# Designing a minibinder for a Lokiarchaeota Roadblock/LAMTOR2 protein

The target is a Roadblock/LAMTOR2 domain-containing protein from Candidatus Lokiarchaeota.

Target sequence: MDIEQLIPEFNAFQQEFPDFDLFIILASDGEVLYSSNPEKVNPEETRSLMHAWLKRESACMFGQKRYPILSWEPLQFAARNVKGKDALVGTITQSSYYLLAHLKAGAELAPAIGAIQLNRKFWKLI

Starting binder: SLSLKTLFKLFLYVRAKNMSELIALKILDLFDERGAIDEFEDYFDEYLAQGGKYDFEGDEEGIDYEAAVEEVLA

This is the structural model for those sequences.
């Protein structure tokens, strides 16, 4: 995984899908391998989030907000903060990393559709 | 037509049955449309405090949750 080559790809993806405002690459134990905005990411939350995803728990915490989980599929993780109407989406990559992204409130994309777009773009890159 | 508590139980049912996230999102939209997001948050907080797993498959209140799903989708 070459982070310097990924940054332009995240920028291009965000230009195509401007409702995404945060990208994070995680190991399976929730270790942060990359973040597009480190100030928005709490490593304890990402460790608990990966546990919740893999163990099919009911909710996860991110940015001190609760996100009821709506899908635990490896290719289509989706969780929604109900009050704020923003979402977390995620997908596994070909090298078995986990790409997590935040979708702003008011996005027209359903979270699981956003996860599909992430997977389509980044499956072979990460 | 459905009470807020019944609508919340429907959300739990949909998640316990691993139905499409789109159905779950539609239920959340119904809470929002009724101005009841805070009530959803309170119900979900209470549910999580009781051990909250998505394992609700119905209760003895006589509600046909499968039919309610179809009504929400209509």
């Amino acid at each position: 995984m070459d982070i310097e080559q990924l940054i332009p790809e995240f920028n291009a993806f965000q230009q195509e899908f401007p409702d995404f405002d945060l990208f994070i690459i995680l190991a399976s134990d929730g270790e942060v391998l990359y973040s597009s905005n480190p100030e928005k990411v709490n490593p304890e939350e990402t460790r608990s989030l990966m546990h919740a995803w893999l163990k099919r728990e009911s909710a996860c915490m991110f940015g001190q907000k609760r996100y009821p989980i709506l899908s635990w599929e490896p290719l289509q993780f989706a969780a929604r903060n109900v009050k704020g109407k923003d979402a977390l989406v995620g997908t596994i990559t070909q090298s078995s990393y986990y790409l997590l992204a935040h979708l702003k409130a008011g996005a027209e994309l359903a979270p699981a559709i956003g996860a599909i777009q992430l997977n389509r773009k980044f499956w072979k890159l990460i | 037509s459905l009470s807020l508590k019944t609508l919340f139980k429907l959300f739990l049912y949909v998640r316990a049955k691993n139905m499409s996230e789109l159905i779950a999102l539609k239920i959340l939209d119904l809470f929002d449309e009724r101005g009841a997001i805070d009530e959803f948050e309170d119900y979900f907080d209470e549910y999580l405090a009781q051990g909250g797993k998505y394992d609700f498959e119905g209760d003895e209140e006589g509600i046909d949750y499968e039919a309610a799903v179809e009504e929400v989708l209509a």

All structures and outcomes here are computer predictions, not measurements.

## The binder's second and third helices

What happens with valine in place of the binder's Leu25 and leucine in place of its Phe40? The variant is predicted to be neutral, so the starting design remains the parent. On the second helix, Val25 still meets target Leu70 and Arg80; on the third, Leu40 still meets target Val82. Elsewhere, binder Asp29 gains a salt bridge to target Arg80 while binder Asp38 loses one to target Lys83, changes that may offset each other.

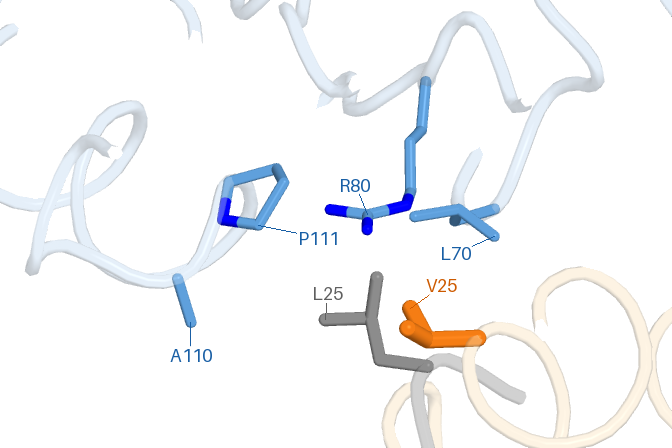
Valine in place of Leu25 near target Leu70, Arg80 and Pro111, with the old side chain gray, the new one orange and target residues blue. Only one of the repeated predictions is pictured each time, with dashes for its possible hydrogen bonds; the text counts only contacts that most of the models share.

How does the binder fare with histidine in place of Glu41 and serine in place of Asp45? It ranks far lower, with no reliable binding pose. Both original third-helix acids form salt bridges with target Arg66, and Glu41 also hydrogen-bonds to the backbone of target Lys83. Removing their negative charge is a likely cause, though the two effects cannot be separated.

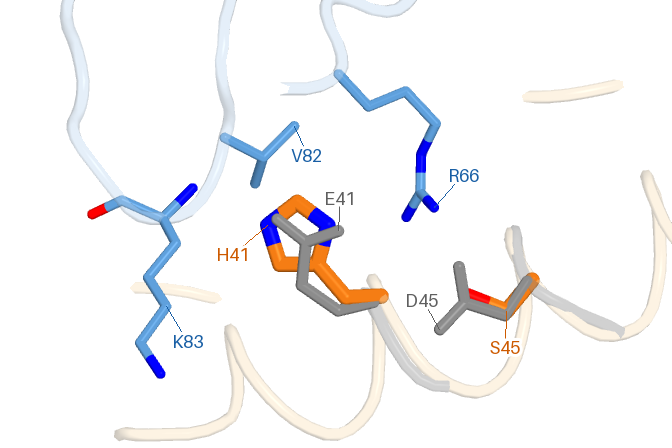
Histidine in place of Glu41 and serine in place of Asp45, overlaid on the parent's pose near target Arg66 and Lys83.

What about aspartate in place of Glu21, on the binder's second helix? This is predicted to be deleterious. Glutamate lies against target Leu70 and Ala112, whereas aspartate, one carbon shorter, reaches only Leu70. The charge is unchanged, which suggests that nonpolar contact matters here.

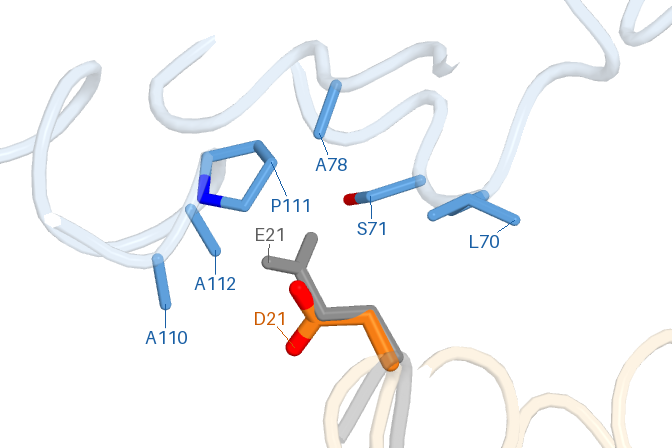
Aspartate in place of Glu21, near target Leu70, Pro111 and Ala112.

What does valine in place of the binder's Phe44 do? The predicted loss is large, and the model cannot place the binder with confidence. The phenylalanine ring extends from the third helix across target Ala59, Arg66 and Pro68. Valine is also hydrophobic, but probably too small to cover that surface.

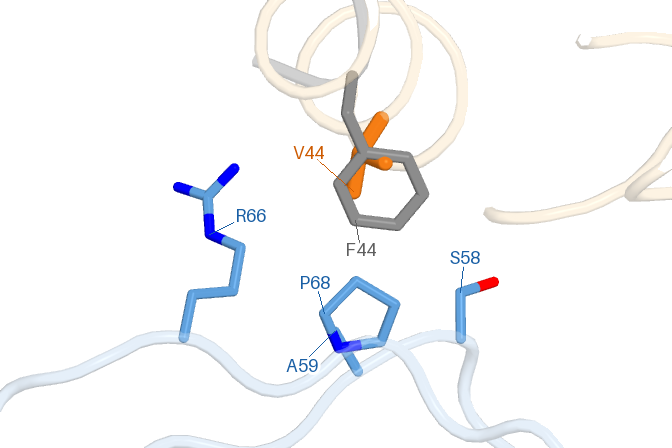
Valine in place of Phe44, near target Ala59, Arg66 and Pro68.

And valine in place of Ala24, on the binder's second helix? The modelled interaction gets much stronger, and this variant becomes the parent. Alanine only grazes target Leu70, while valine rests against it, plausibly filling a hydrophobic gap. Binder Arg15 also rearranges, leaving Leu70 to lie against target Trp72 and hydrogen-bond to the backbone of target Ser58 and Ile69. That may contribute too.

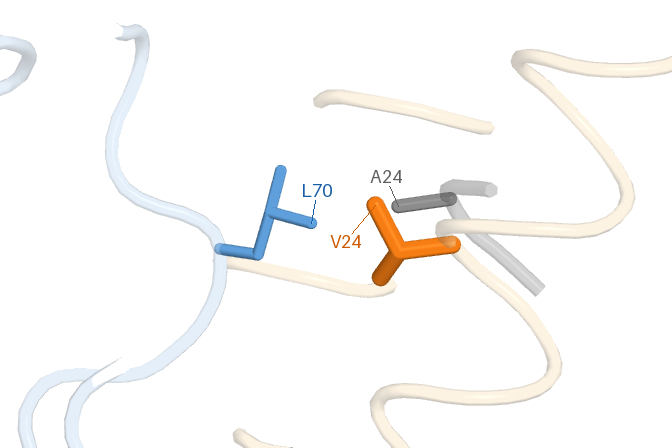
Valine in place of Ala24, beside target Leu70.

## Polar positions and the surface around target Leu70

What follows from glutamine in place of the binder's Asn18 and alanine in place of its Glu41? The pair is predicted to be very harmful, and no dependable pose emerges. In the parent, Asn18 hydrogen-bonds from a loop to target Glu73, and Glu41 pairs with target Arg66. Alanine cannot make that salt bridge, but the longer amide at 18 may share the blame.

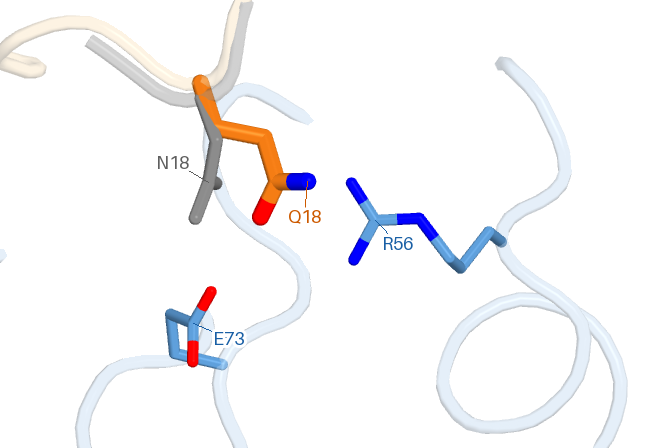
Glutamine in place of Asn18, near target Arg56 and Glu73.

How does the binder respond to aspartate in place of both Glu21 and Glu41? It ranks far lower and lacks a trustworthy pose. In this parent, Glu21 touches target Leu70, Pro111 and Ala112 and hydrogen-bonds to the Ala112 backbone, while Glu41 reaches target Arg66. Both charges survive, so shorter reach may be the problem. Aspartate at 21 was already unfavorable alone, leaving the role of Asp41 uncertain.

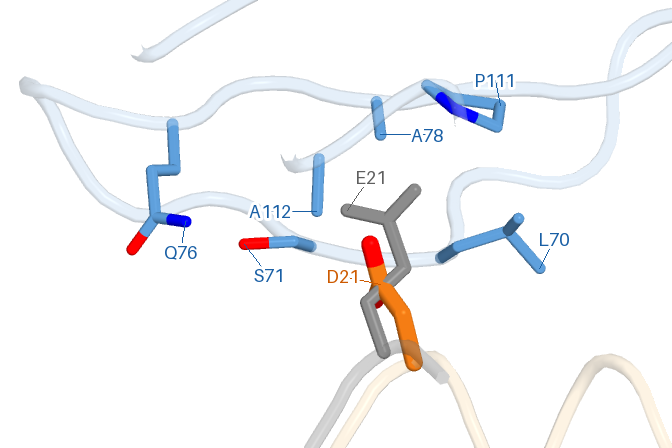
Aspartate in place of Glu21, near target Leu70, Gln76, Pro111 and Ala112.

What about valine in place of the binder's Glu21 with aspartate in place of its Ile37? The combination is predicted to be beneficial and becomes the parent, carrying Val24 along. Val21 gives up the backbone hydrogen bond and the contact with target Pro111, but fits against target Leu70, Ser71, Gln76 and Ala112. On the third helix, Ile37 touched target Val82 and Lys83; Asp37 keeps Val82 and forms a salt bridge with target Lys85. Nonpolar packing and charge pairing could each help, and neither mutation is tested alone.

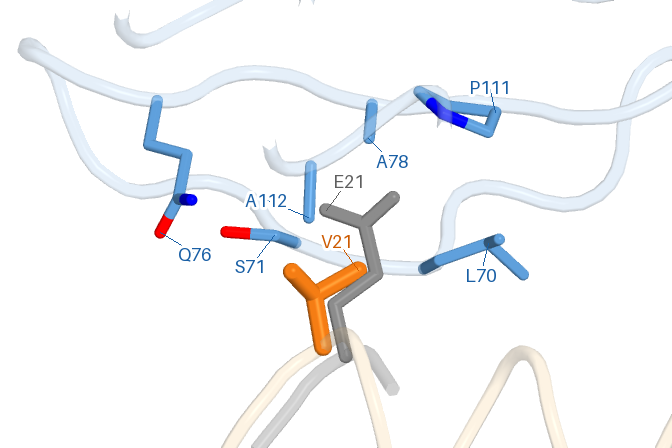
Valine in place of Glu21, near target Leu70, Ser71, Gln76 and Ala112.

What comes of leucine in place of the binder's Asn18 and aspartate in place of its Glu66? The result is a large predicted loss, with a shifted pose. Asn18 hydrogen-bonds to target Arg56 in this parent, which leucine's side chain cannot do, and Leu18 finds no lasting contact. Binder position 66, on the fourth helix, has no stable target contact with either acid. The loop mutation is thus the likelier cause, though an indirect effect of Asp66 remains possible.

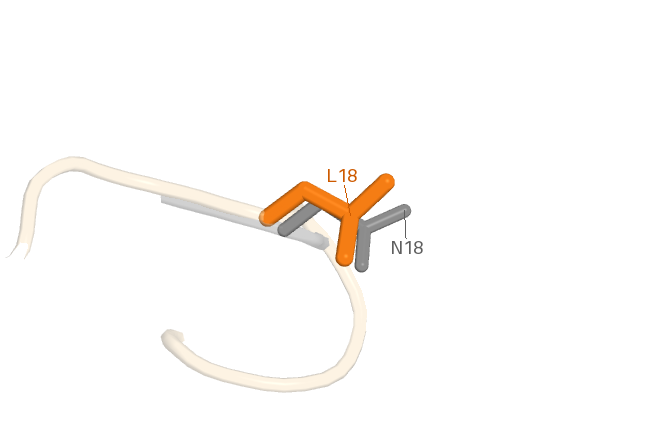
Leucine in place of Asn18, with the parent overlaid on the new pose and no target residue close enough to draw.

How do asparagine in place of the binder's Arg15 and isoleucine in place of its Phe44 fare? Together they are predicted to be strongly deleterious, leaving the pose unresolved. From the first helix, Arg15 reaches target Trp72 and the backbone of target Ser58 and Ile69, a span asparagine probably cannot match. Isoleucine lacks the flat ring that covers target Ser58, Ala59, Arg66 and Pro68. Either change could account for the result.

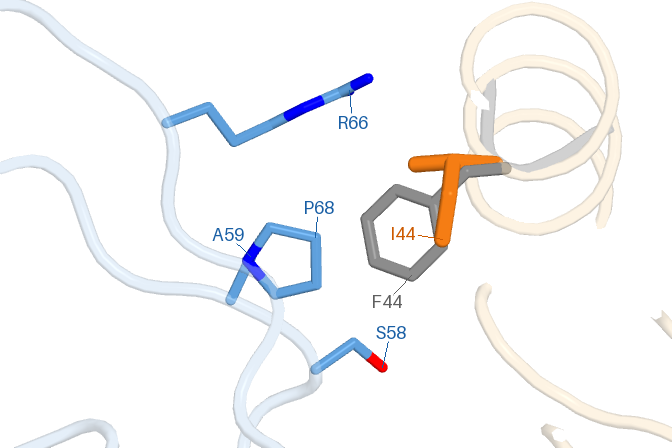
Isoleucine in place of Phe44, overlaid on the parent's pose near target Ser58, Ala59, Arg66 and Pro68.

What happens with aspartate in place of the binder's Val21 and phenylalanine in place of its Val24? The modelled interaction gets much weaker. Asp21 touches target Ala112 and hydrogen-bonds to its backbone, but loses target Leu70, Ser71 and Gln76. Phe24 still meets Leu70, while binder Leu25 and Leu28 lose it. The bulky ring may push these neighbors away, although aspartate at 21 is itself suspect.

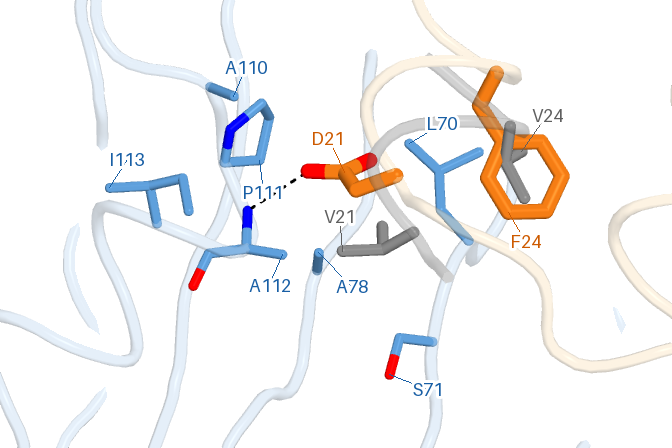
Aspartate in place of Val21 and phenylalanine in place of Val24, near target Leu70, Ser71 and Ala112.

What does methionine in place of the binder's Leu25 do? The variant ranks lower. Methionine keeps leucine's contacts with target Leu70 and Pro111 and adds target Arg80, so the contacts do not explain the drop. Its greater flexibility may carry a cost.

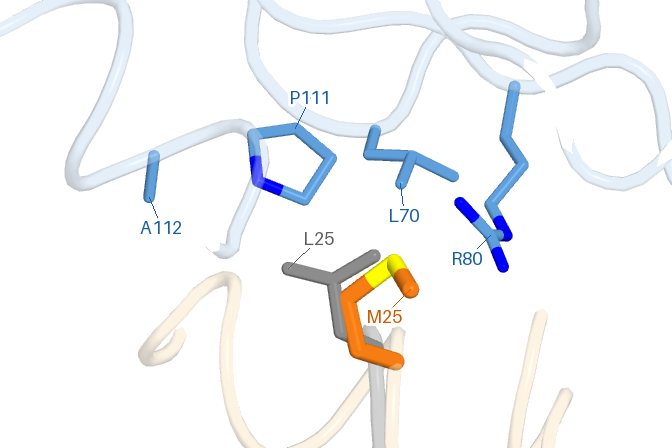
Methionine in place of Leu25, near target Leu70, Arg80 and Pro111.

And histidine in place of the binder's Asn18 with isoleucine in place of its Val21? The pair is predicted to be harmless but no improvement, so the parent stays. His18 keeps the hydrogen bond to target Arg56 and also leans against it. Ile21 retains target Leu70, Ser71 and Ala112, though not Gln76. Each replacement seems to preserve its position's chemistry, polar at 18 and branched and nonpolar at 21.

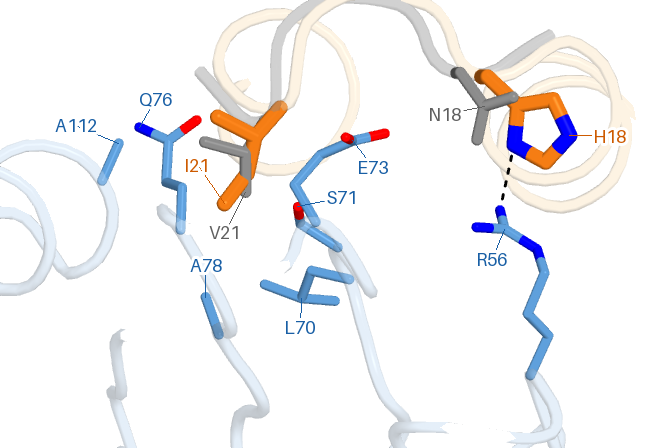
Histidine in place of Asn18 and isoleucine in place of Val21, near target Arg56, Leu70, Ser71 and Ala112.

## Around target Ser58 and Arg66

How does the binder do with leucine in place of Phe44 and asparagine in place of Asp45? It ranks far lower, and its pose moves. Leu44 holds on to target Pro68 but loses target Ser58, Ala59 and Arg66. Asn45 offers Arg66 a hydrogen bond where aspartate made a salt bridge. Reduced packing and lost charge may both contribute.

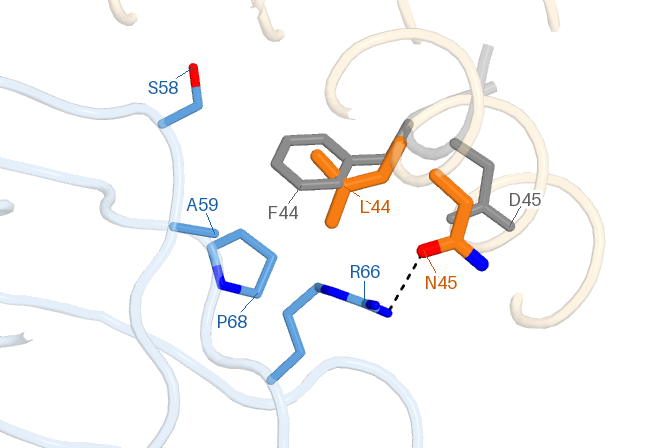
Leucine in place of Phe44 and asparagine in place of Asp45, near target Ser58, Ala59, Arg66 and Pro68.

What about tryptophan in place of the binder's Phe44? This is predicted to be very harmful. The larger ring still touches target Ser58, Arg66 and Pro68 but misses Ala59, and binder Tyr47 loses its hydrogen bond to Ser58. Since smaller replacements also fare poorly, the site appears to favor phenylalanine's particular size and shape.

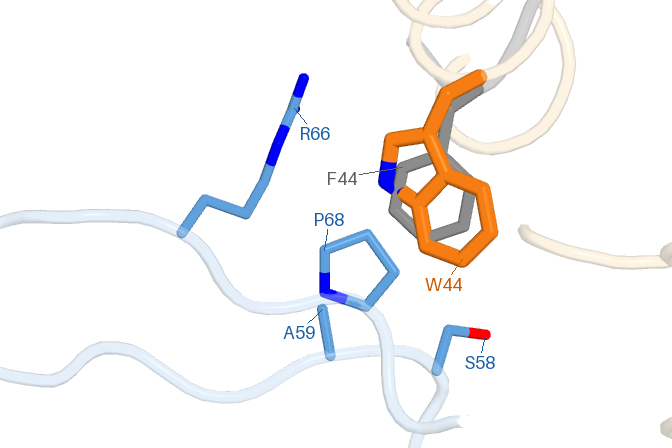
Tryptophan in place of Phe44, near target Ser58, Ala59, Arg66 and Pro68.

What is the effect of glutamate in place of Leu48, on the binder's third helix? It is predicted to be neutral and is not carried forward. Leucine only brushes target Ser58 and Arg66, whereas glutamate hydrogen-bonds to the first and forms a salt bridge with the second. However, binder Tyr47 loses its own bond to Ser58, and binder Glu41 and Asp45 already pair with Arg66, so another acid may add little.

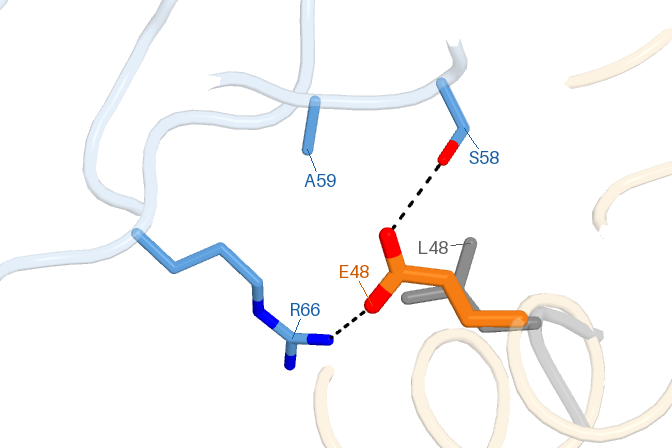
Glutamate in place of Leu48, near target Ser58, Ala59 and Arg66.

## Near target Pro111 and Lys85

How does valine in place of the binder's Leu25 fare alone in this parent? It brings a large predicted loss. Val25 keeps target Leu70 but no longer reaches target Pro111. Binder Val21 also loses target Ala112, and binder Arg15 loses its bond to target Ser58, while new contacts with target Pro68 and Arg80 evidently do not compensate. The same mutation was part of a neutral pair in the starting design, so its effect seems to depend on the surrounding residues.

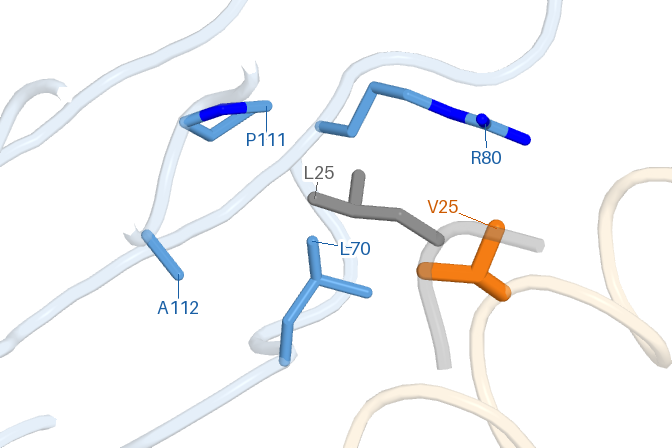
Valine in place of Leu25, near target Leu70, Arg80, Pro111 and Ala112.

What happens with lysine in place of the binder's Glu33 and isoleucine in place of its Asp37? The modelled interaction gets much weaker and the pose changes. Position 33, on the second helix, makes no lasting target contact before or after. Restoring isoleucine at 37 forfeits the contact with target Val82 and the salt bridge to target Lys85, and binder Asp38 loses its bridge to target Lys83. Removing two acids and adding a positive charge plausibly suits these lysines poorly, but neither mutation is isolated.

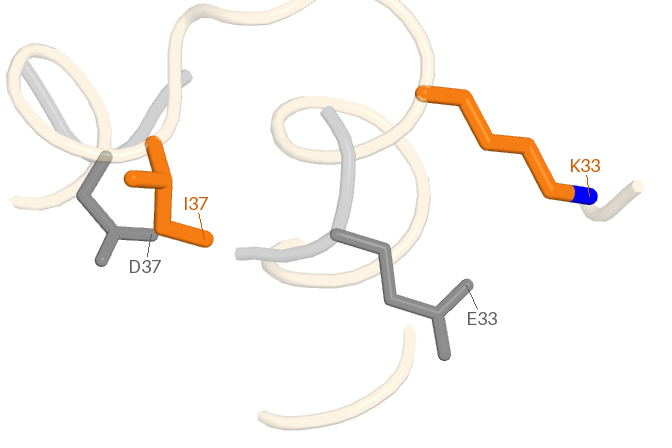
Isoleucine in place of Asp37 and lysine in place of Glu33, with the parent overlaid on the new pose and no target residue close enough to draw.

## What this target wants from a binder

The best design has valine in place of Glu21, valine in place of Ala24 and aspartate in place of Ile37. It ranks far higher than the starting design, and its interface is predicted with confidence.

Final binder: SLSLKTLFKLFLYVRAKNMSVLIVLKILDLFDERGADDEFEDYFDEYLAQGGKYDFEGDEEGIDYEAAVEEVLA

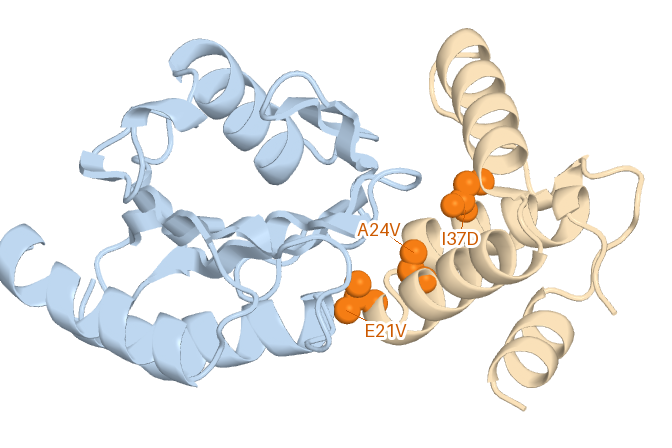
The final complex, with the target pale blue, the binder pale orange and side chains that differ from the start as orange spheres.

The predictions favor closely fitted hydrophobic side chains around target Leu70. Valine at binder position 24 has the clearest support, joined by valine or isoleucine at 21 and leucine at 25, with binder Phe11 and Leu28 completing the cluster. Against target Ser58, Ala59, Arg66 and Pro68, they favor phenylalanine at binder position 44.

They also favor acids facing the target's positive charges: binder Glu41 and Asp45 for target Arg66, binder Asp32 and Asp37 for target Lys85, and binder Asp38 for target Lys83. Binder Arg15 and a hydrogen-bonding asparagine or histidine at 18 appear worth keeping. Evidence for these polar positions comes from paired mutations or contacts alone, so it is less certain.

The predictions argue against aspartate at binder position 21, methionine or valine at 25 in this design, and smaller or larger replacements at 44. More tentatively, they discourage a bulky ring at 24 and removing the acids that meet the target's arginine and lysines.